Interviewer: A tyrosine sits at the head of an acidic, proline-rich loop on our target, an antitoxin Xre/MbcA/ParS-like toxin-binding domain-containing protein from Saccharospirillaceae.

The target sequence is: MTIGTWDPDADQAHISPEQLKAALAYTDPETFPAQAPAELMPIQALMKSPRSVWQPLLAALSSSDLGELCRFFTLAEARWADWFGGDKNPVIWIYKDLKARGDMPDKALALWIKAHSENRFLPHGNLLG

The starting antibody Fv is: VH: EVQLQQSGAELVRAGSSVKMSCKASGYTFTKYSINWVKQRPGQGLEWIGYILPKHDLIKYNEKFKGKTTLTVDKSSSTAYMQLRSLTSEDSAVYFCARLLPGGDLLGFDYWGQGTTLTVSS VL: DIQMTQTTSSLSASLGDRVTISCRASQDISNQLNWYQQKPDGTVKLLIYYTSNLQSGVPSRFSGSGSGTDYSLTISNLEQEDIATYFCQQNYNYPLTFGGGTKLEIK

Predicted starting complex, target first:
């Protein structure tokens, strides 16, 4: 499309890196809360957002934190109502960012994601070989 | 058994700083946040902030930003709170308490015994 | 900030009585309400979390209820060891906040 189609998600849904980093508290499947904490609801609003919305947020975080956020988003989508991301789950965008910065996730993370998700779009070893 | 052992009472002059400790034992230190709570007589309980050791994730109550610094030493399973520019308003009992982020236990399930701070002129 | 109000600051009752301590939030906190007991020696323990769940080791004479903005702690069959100050606390949003406390005395 060459004419002025505007992507409303790029302009309407924003969170700060600090709001995203709050999710780092919730990465353990054994203690993952049954209901989403209220402070994370701004993140929930972005679960179906395109890569362009996520890219600047992810760039502000370390590779180590991004790996842990993969665990958060995997569990959140699998366990909380209304946190479905599907083919727009942020794990997908995080993996692309990590690959682009040269910090390729190891196979252990991909296998962990496979063990904790039914989402066929998430990395689970096949994308890495 | 879970324990949070706090450092002893402090008597300090106004304008100085103090650093108190909370040593954890009996559980996986990095799995729980350490929360700090202030209690002045007649003022009730005030939440100061937390530190989650696994990620050095820190959150402050806005009222206490600039007054406090929260740190941890993972090797000794000890959390610290530093208070600066002390005034008489800082005289209180300070508790540490642990919170399991997001688990079925949404409360501060274990508390330290408290550290009494007295600020003198 | 979410304000937590315990309108009764002090309460006297007799051994064996049933006592209800109220707590009101300034907004809906979705049942994310805890109750703590502070004994006269200053020690604090969790009694009830998420409105009505009894913490391990807490006697069954303690119970919690409520929803939305209105919550209560009930102590049935009061015993001498129940002399304490009781605080509610919301864990719904930051900053975490406590009620002003209700001091329970036994006649």
């Amino acid at each position: 499309m060459t004419i002025g189609t505007w992507d409303p998600d790029a302009d309407q849904a924003h969170i700060s890196p600090e709001q995203l980093k709050a999710a780092l508290a919730y990465t353990d499947p054994e203690t993952f809360p049954a209901q989403a904490p209220a402070e994370l609801m701004p993140i929930q609003a972005l679960m179906k957002s395109p890569r362009s919305v996520w890219q600047p947020l992810l760039a502000a975080l370390s590779s180590s934190d991004l790996g842990e956020l993969c665990r958060f988003f995997t569990l959140a989508e699998a366990r909380w109502a209304d946190w479905f991301g599907g083919d727009k789950n942020p794990v997908i965008w995080i993996y692309k960012d990590l690959k682009a910065r040269g910090d390729m996730p190891d196979k252990a993370l991909a296998l962990w994601i496979k063990a904790h998700s039914e989402n066929r779009f998430l990395p689970h070893g096949n994308l890495l070989g | 058994e879970v324990q949070l052992q706090q450092s002893g009472a402090e008597l300090v002059r106004a304008g100085s700083s103090v650093k108190m400790s909370c040593k954890a034992s009996g559980y996986t230190f990095t799995k729980y946040s350490i929360n700090w709570v202030k209690q002045r007589p007649g003022q009730g309980l005030e939440w100061i902030g937390y530190i989650l050791p696994k990620h050095d994730l820190i959150k402050y109550n806005e009222k206490f930003k600039g007054k406090t610094t929260l740190t941890v030493d993972k090797s000794s399973s000890t959390a610290y709170m530093q208070l600066r520019s002390l005034t008489s308003e800082d005289s209180a009992v300070y508790f540490c308490a642990r919170l399991l982020p997001g688990g079925d236990l949404l409360g501060f399930d274990y508390w330290g015994q408290g550290t009494t701070l007295t600020v003198s002129s | 900030d979410i304000q937590m109000t315990q309108t009764t600051s002090s309460l006297s009752a007799s051994l064996g009585d049933r006592v209800t301590i109220s707590c009101r939030a300034s907004q809906d906190i979705s049942n994310q309400l805890n109750w703590y007991q502070q004994k006269p020696d200053g020690t604090v323990k969790l009694l009830i979390y998420y409105t009505s769940n009894l913490q391990s080791g807490v006697p069954s004479r303690f119970s919690g209820s409520g929803s939305g903005t209105d919550y209560s702690l009930t102590i049935s069959n009061l015993e001498q060891e129940d002399i304490a100050t009781y605080f509610c606390q919301q864990n719904y949003n930051y900053p975490l906040t406590f009620g002003g406390g209700t001091k329970l005395e036994i006649k």

How does it meet that region?

Designer: Every complex here is a model, so the binding outcomes are predictions too. HC and LC mark the antibody's heavy and light chains, each numbered sequentially, and unmarked residues are the target's. HC P101 rests against that tyrosine, Y26, HC L52 and HC L57 against A25, LC Y92 against A38, and LC Y94 against E39.

Interviewer: Is the target predicted to be bound less tightly after LC N93->R?

Designer: Yes, much less tightly. The asparagine only grazes E39. Arginine might seem a natural partner for that glutamate, but the variant has no reliable placement on the target, so the contacts cannot explain the loss.

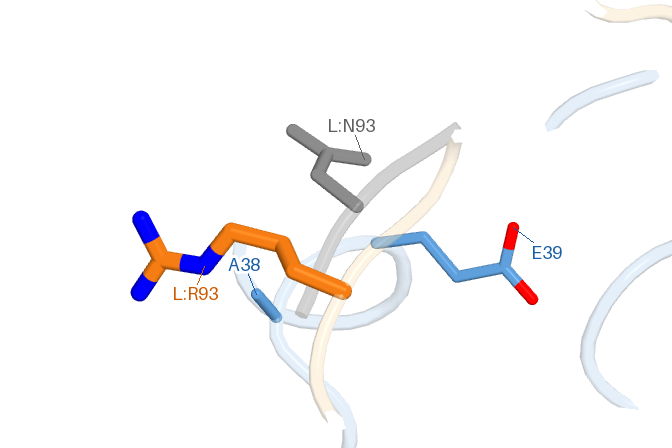
LC N93->R near target A38 and E39, with the old side chain gray, the new one orange and target residues blue. Only one of the repeated predictions is pictured each time, with dashes for its possible hydrogen bonds; only those that persist from model to model count as bonds in the text.

Interviewer: Should the HC G102->Y design bind worse than the incumbent, our best so far?

Designer: Yes, far worse in the prediction. This CDR-H3 glycine brushes Y26, T31 and P33, and with tyrosine no convincing complex forms. A large ring may not fit there.

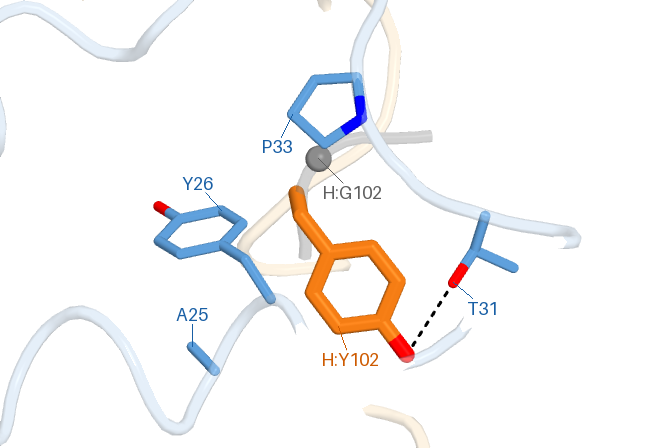
HC G102->Y beside target A25, Y26, T31 and P33.

Interviewer: Is predicted binding preserved, improved or reduced following LC Y50->T?

Designer: Improved, and this becomes the incumbent. The CDR-L2 tyrosine skims Q35, while threonine makes no lasting contact. Shedding an underused ring may give the target's loop room, though no new bond at this position explains the gain.

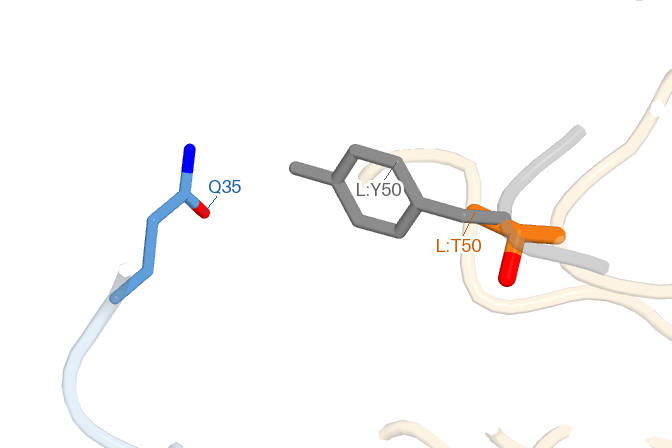
LC Y50->T near target Q35.

Interviewer: What is the computed verdict on LC Y92->F, LC N93->L and LC Y94->F together: help, hindrance or neither?

Designer: A major hindrance. In the incumbent, these CDR-L3 residues lie along A38 and E39. The variant strips their polar groups beside a charged residue and finds no dependable fit, but I cannot single out one substitution.

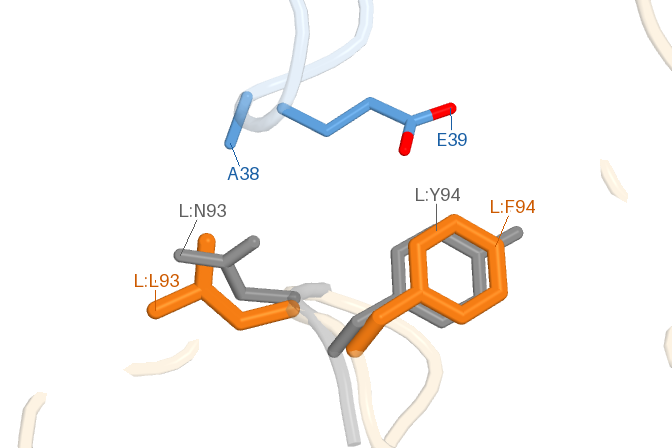
LC N93->L and LC Y94->F beside target A38 and E39.

Interviewer: Does the modelled grip loosen after HC D104->G?

Designer: Yes, it loosens. The aspartate has no steady partner on the target, and glycine gains only a faint touch on P33. The contacts leave the decline unexplained.

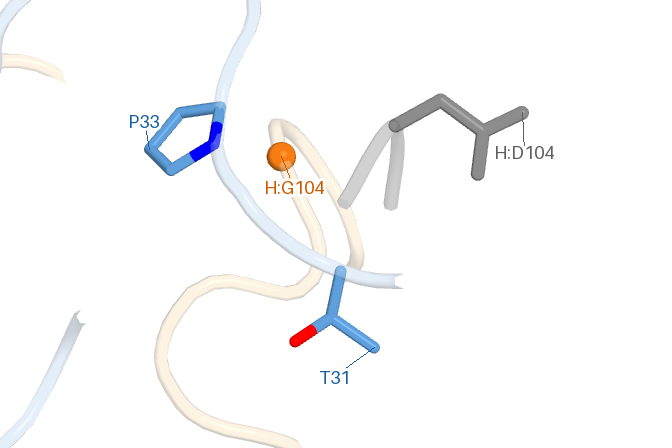
HC D104->G near target T31 and P33.

Interviewer: Should a design with HC L57->V and LC Y94->Q fall behind the incumbent?

Designer: Yes, its predicted binding is far worse. The leucine lies against K21, A22 and A25, and the tyrosine against E39. Shortening one and removing the other's ring could weaken both patches, and the model settles on no clear arrangement.

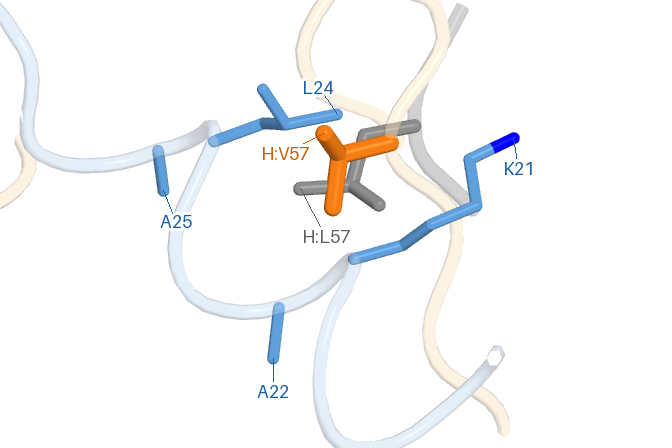
HC L57->V beside target K21, A22, L24 and A25.

Interviewer: With HC P101->A, HC G102->K and LC Y92->R, is binding expected to hold, improve or drop?

Designer: To drop sharply. The original residues meet Y26, the T31 and P33 stretch, and A38, respectively. The variant trades a rigid proline for alanine and puts long, charged chains at uncharged contacts. It has no credible docking, and any of these could be responsible.

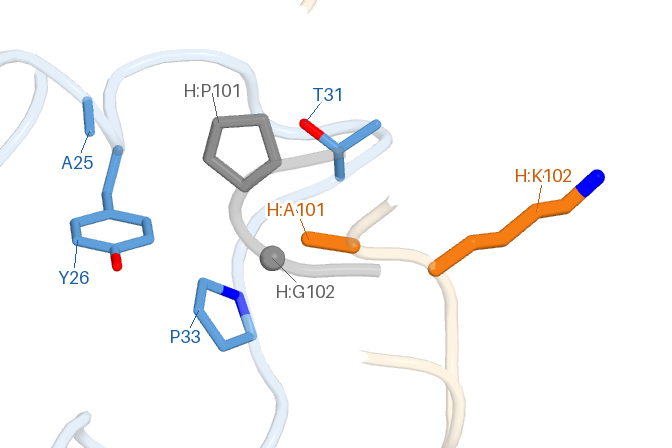
HC P101->A and HC G102->K, laid onto the earlier pose, with target A25, Y26, T31 and P33.

Interviewer: Is HC G102->T a predicted help, a hindrance or neither?

Designer: A large hindrance. Glycine's light touches on Y26, T31 and P33 give way to an uncertain placement. Threonine is modest in size, but its branching restricts the backbone, which this version of CDR-H3 may not tolerate.

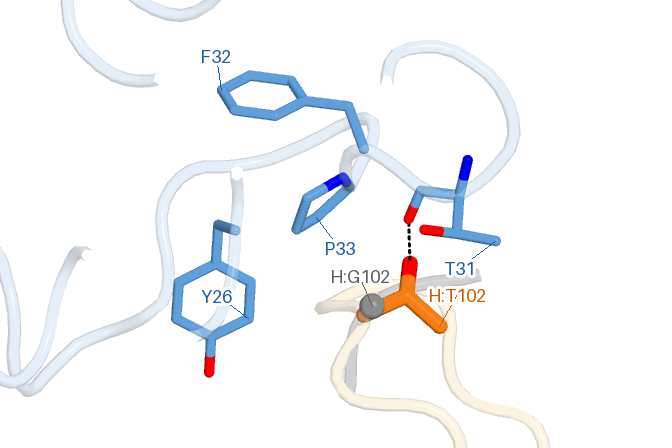
HC G102->T beside target Y26, T31, F32 and P33.

Interviewer: Will the target be held less tightly after LC Y92->M and LC Y94->R?

Designer: Yes, much less tightly, the model says. Flexible chains replace the rings lying on A38 and E39, and no trustworthy complex emerges. Broad, rigid surfaces may serve this patch better, although the effects cannot be separated.

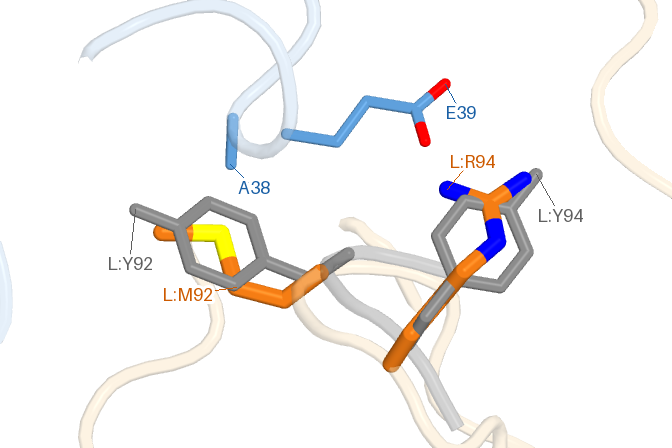
LC Y92->M and LC Y94->R beside target A38 and E39.

Interviewer: Should the design combining HC G102->T, HC D104->G and LC N91->G bind worse than the incumbent?

Designer: No, it is predicted to bind far better, and all three substitutions carry forward. The antibody shifts on the target. Where glycine only brushed the loop, HC T102 nestles against E30, pairs with it backbone to backbone, and hydrogen bonds to the backbone of F32. HC G104 now skims P33 and A34, while LC position 91 has no stable contact before or after.

HC K31 gains a salt bridge to E30, a backbone hydrogen bond to T31 and contact with D28. In exchange, HC H55 loses its hydrogen bond to the L24 backbone, and HC L57 leaves K21 and A22. Both HC substitutions hurt alone, so I infer that the new glycines let the loops accommodate threonine. The credit belongs to the combination.

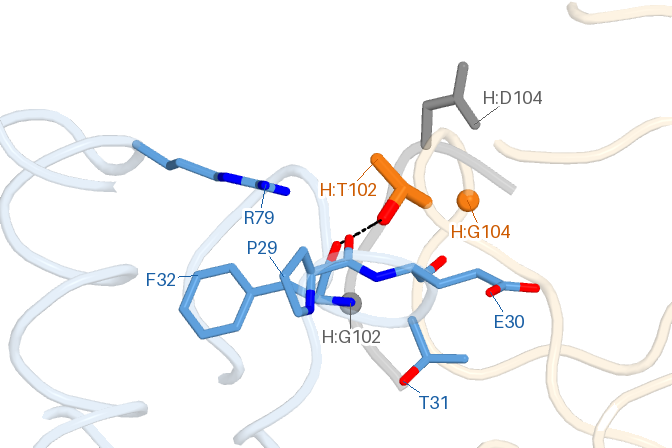
HC G102->T and HC D104->G, with the old binder laid onto the new pose, beside target P29, E30, T31, F32 and R79.

Interviewer: Does LC N93->D preserve, improve or reduce predicted binding?

Designer: It roughly preserves it, so the incumbent stays. Asparagine and the similarly shaped aspartate both sit against A38, while HC L105 trades P33 for Q35. Size may matter more than charge here, even with E39 nearby.

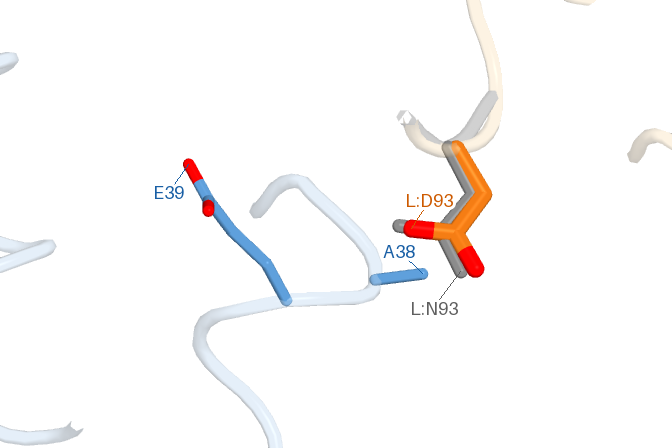
LC N93->D beside target A38 and E39.

Interviewer: And the model's verdict on HC L52->H: help, hindrance or neither?

Designer: A hindrance. Histidine still covers A25, but HC Y32 loses its hydrogen bond and contact with E30, and HC T102 loses its backbone pairing there. A polar ring may sit differently on alanine's methyl group, disturbing the hold further along the loop.

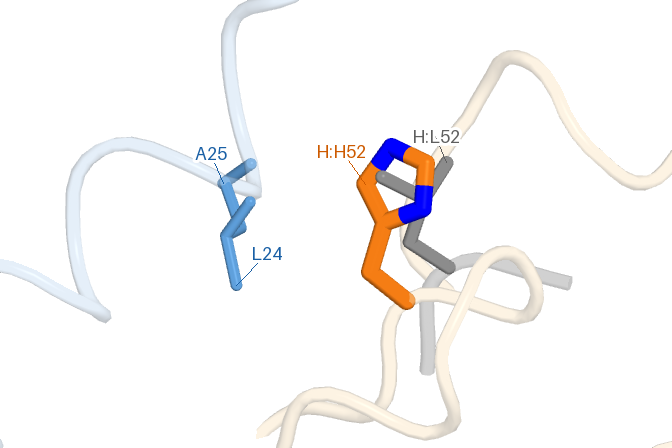
HC L52->H beside target L24 and A25.

Interviewer: Is a looser hold predicted after HC L105->I and LC Y94->F?

Designer: No, a tighter one, and this is the new incumbent. The leucine rested on P33, whereas isoleucine just grazes Q35. Phenylalanine keeps tyrosine's contact with E39, suggesting the hydroxyl is dispensable here. The gains appear nearby: HC G104 forms a backbone hydrogen bond with A34, HC L106 meets P37, and LC Q32 meets Q35. CDR-H3 may be settling more snugly, but neither substitution is isolated.

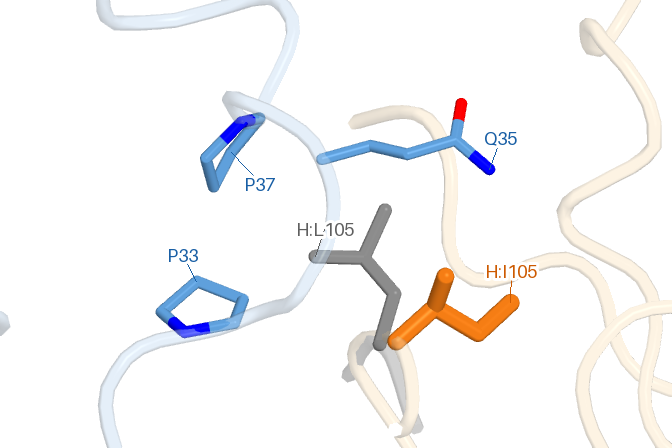
HC L105->I near target P33, Q35 and P37.

Interviewer: Should a design with HC L52->A and LC T50->R bind worse than the incumbent?

Designer: Yes, it is expected to be far worse, with no well-defined complex. Alanine offers less surface than leucine to cover A25, and arginine restores bulk where threonine barely reaches Q35. Either could be costly.

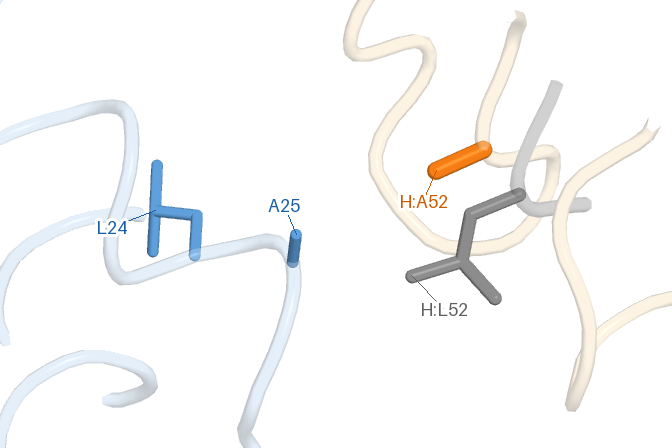
HC L52->A beside target L24 and A25.

Interviewer: Is computed binding preserved, improved or reduced by HC K54->S, HC T102->S and HC G103->R?

Designer: Greatly reduced. The lysine's salt bridges to D28 and E68 disappear. Serine keeps none of threonine's contacts with E30, T31, F32 and R79, despite retaining a hydroxyl. Arginine only skims A34, where glycine skimmed both F32 and A34, and HC K31 loses its bond to T31. Much of the hold on the loop goes, though the blame cannot be divided.

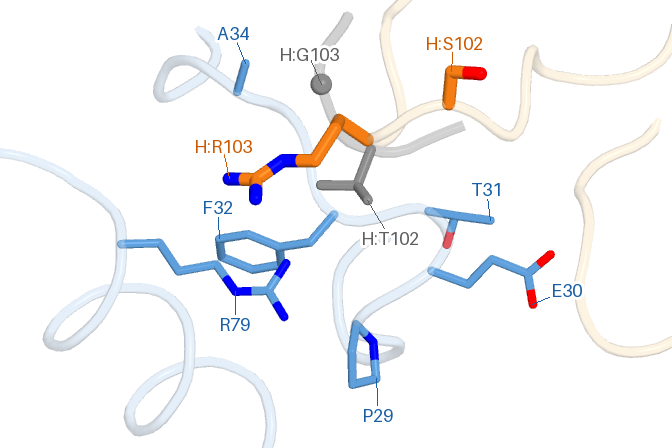
HC T102->S and HC G103->R near target P29, E30, T31, F32, A34 and R79.

Interviewer: Would the model call HC K59->G with HC T102->F a help, a hindrance or neither?

Designer: A severe hindrance, leaving no reliable placement. Glycine cannot make lysine's salt bridge to E39. Phenylalanine puts a large ring without a hydroxyl where threonine fits against E30 through F32 and hydrogen bonds to R79. Both losses are plausible causes.

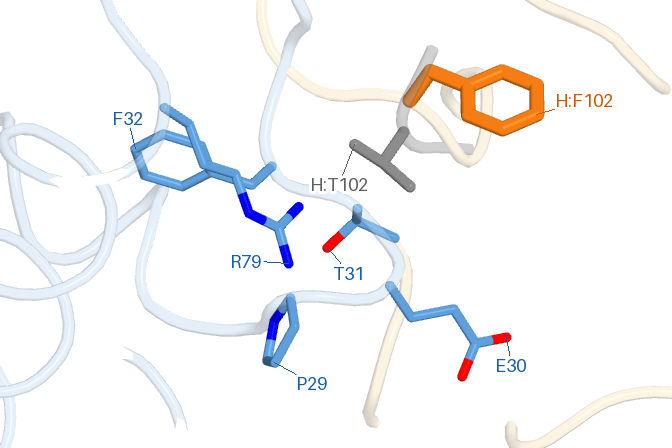
HC T102->F, laid onto the earlier pose, with target P29, E30, T31, F32 and R79.

Interviewer: Which design comes out best overall?

Designer: The one carrying HC G102->T, HC D104->G, HC L105->I, LC Y50->T, LC N91->G and LC Y94->F. It is predicted to bind far better than the start, with a confidently modelled interface.

Its sequence is: VH: EVQLQQSGAELVRAGSSVKMSCKASGYTFTKYSINWVKQRPGQGLEWIGYILPKHDLIKYNEKFKGKTTLTVDKSSSTAYMQLRSLTSEDSAVYFCARLLPTGGILGFDYWGQGTTLTVSS VL: DIQMTQTTSSLSASLGDRVTISCRASQDISNQLNWYQQKPDGTVKLLIYTTSNLQSGVPSRFSGSGSGTDYSLTISNLEQEDIATYFCQQGYNFPLTFGGGTKLEIK

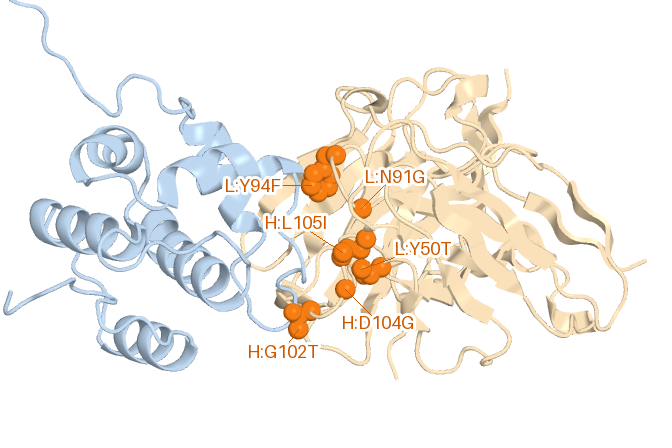
The whole final complex, with the target pale blue, the binder pale orange and side chains that differ from the start as orange spheres.

Interviewer: So what does this target want from a binder?

Designer: The predictions favor a CDR-H3 that hydrogen bonds to the loop's backbone from E30 to A34. That means threonine at HC 102, also reaching R79, but only as seen alongside glycines at HC 104 and LC 91. Lysines meet the surrounding acids: HC K31 with E30, HC K54 with D28 and E68, and HC K59 with E39. HC Y32 adds a hydrogen bond to E30.

They also favor leucines at HC 52 and HC 57 over A25 and at HC 106 against P37. Along A38 and E39, they favor aromatic rings at LC 92 and LC 94 with a compact polar residue between them, while LC 50 does best small.

They argue against large side chains at HC 102, histidine at HC 52, and adding arginine simply because the site is acidic, since every design that introduces one fares far worse, though mostly amid other changes. Substitutions in CDR-H3 are best judged together, because those that hurt alone can help in combination.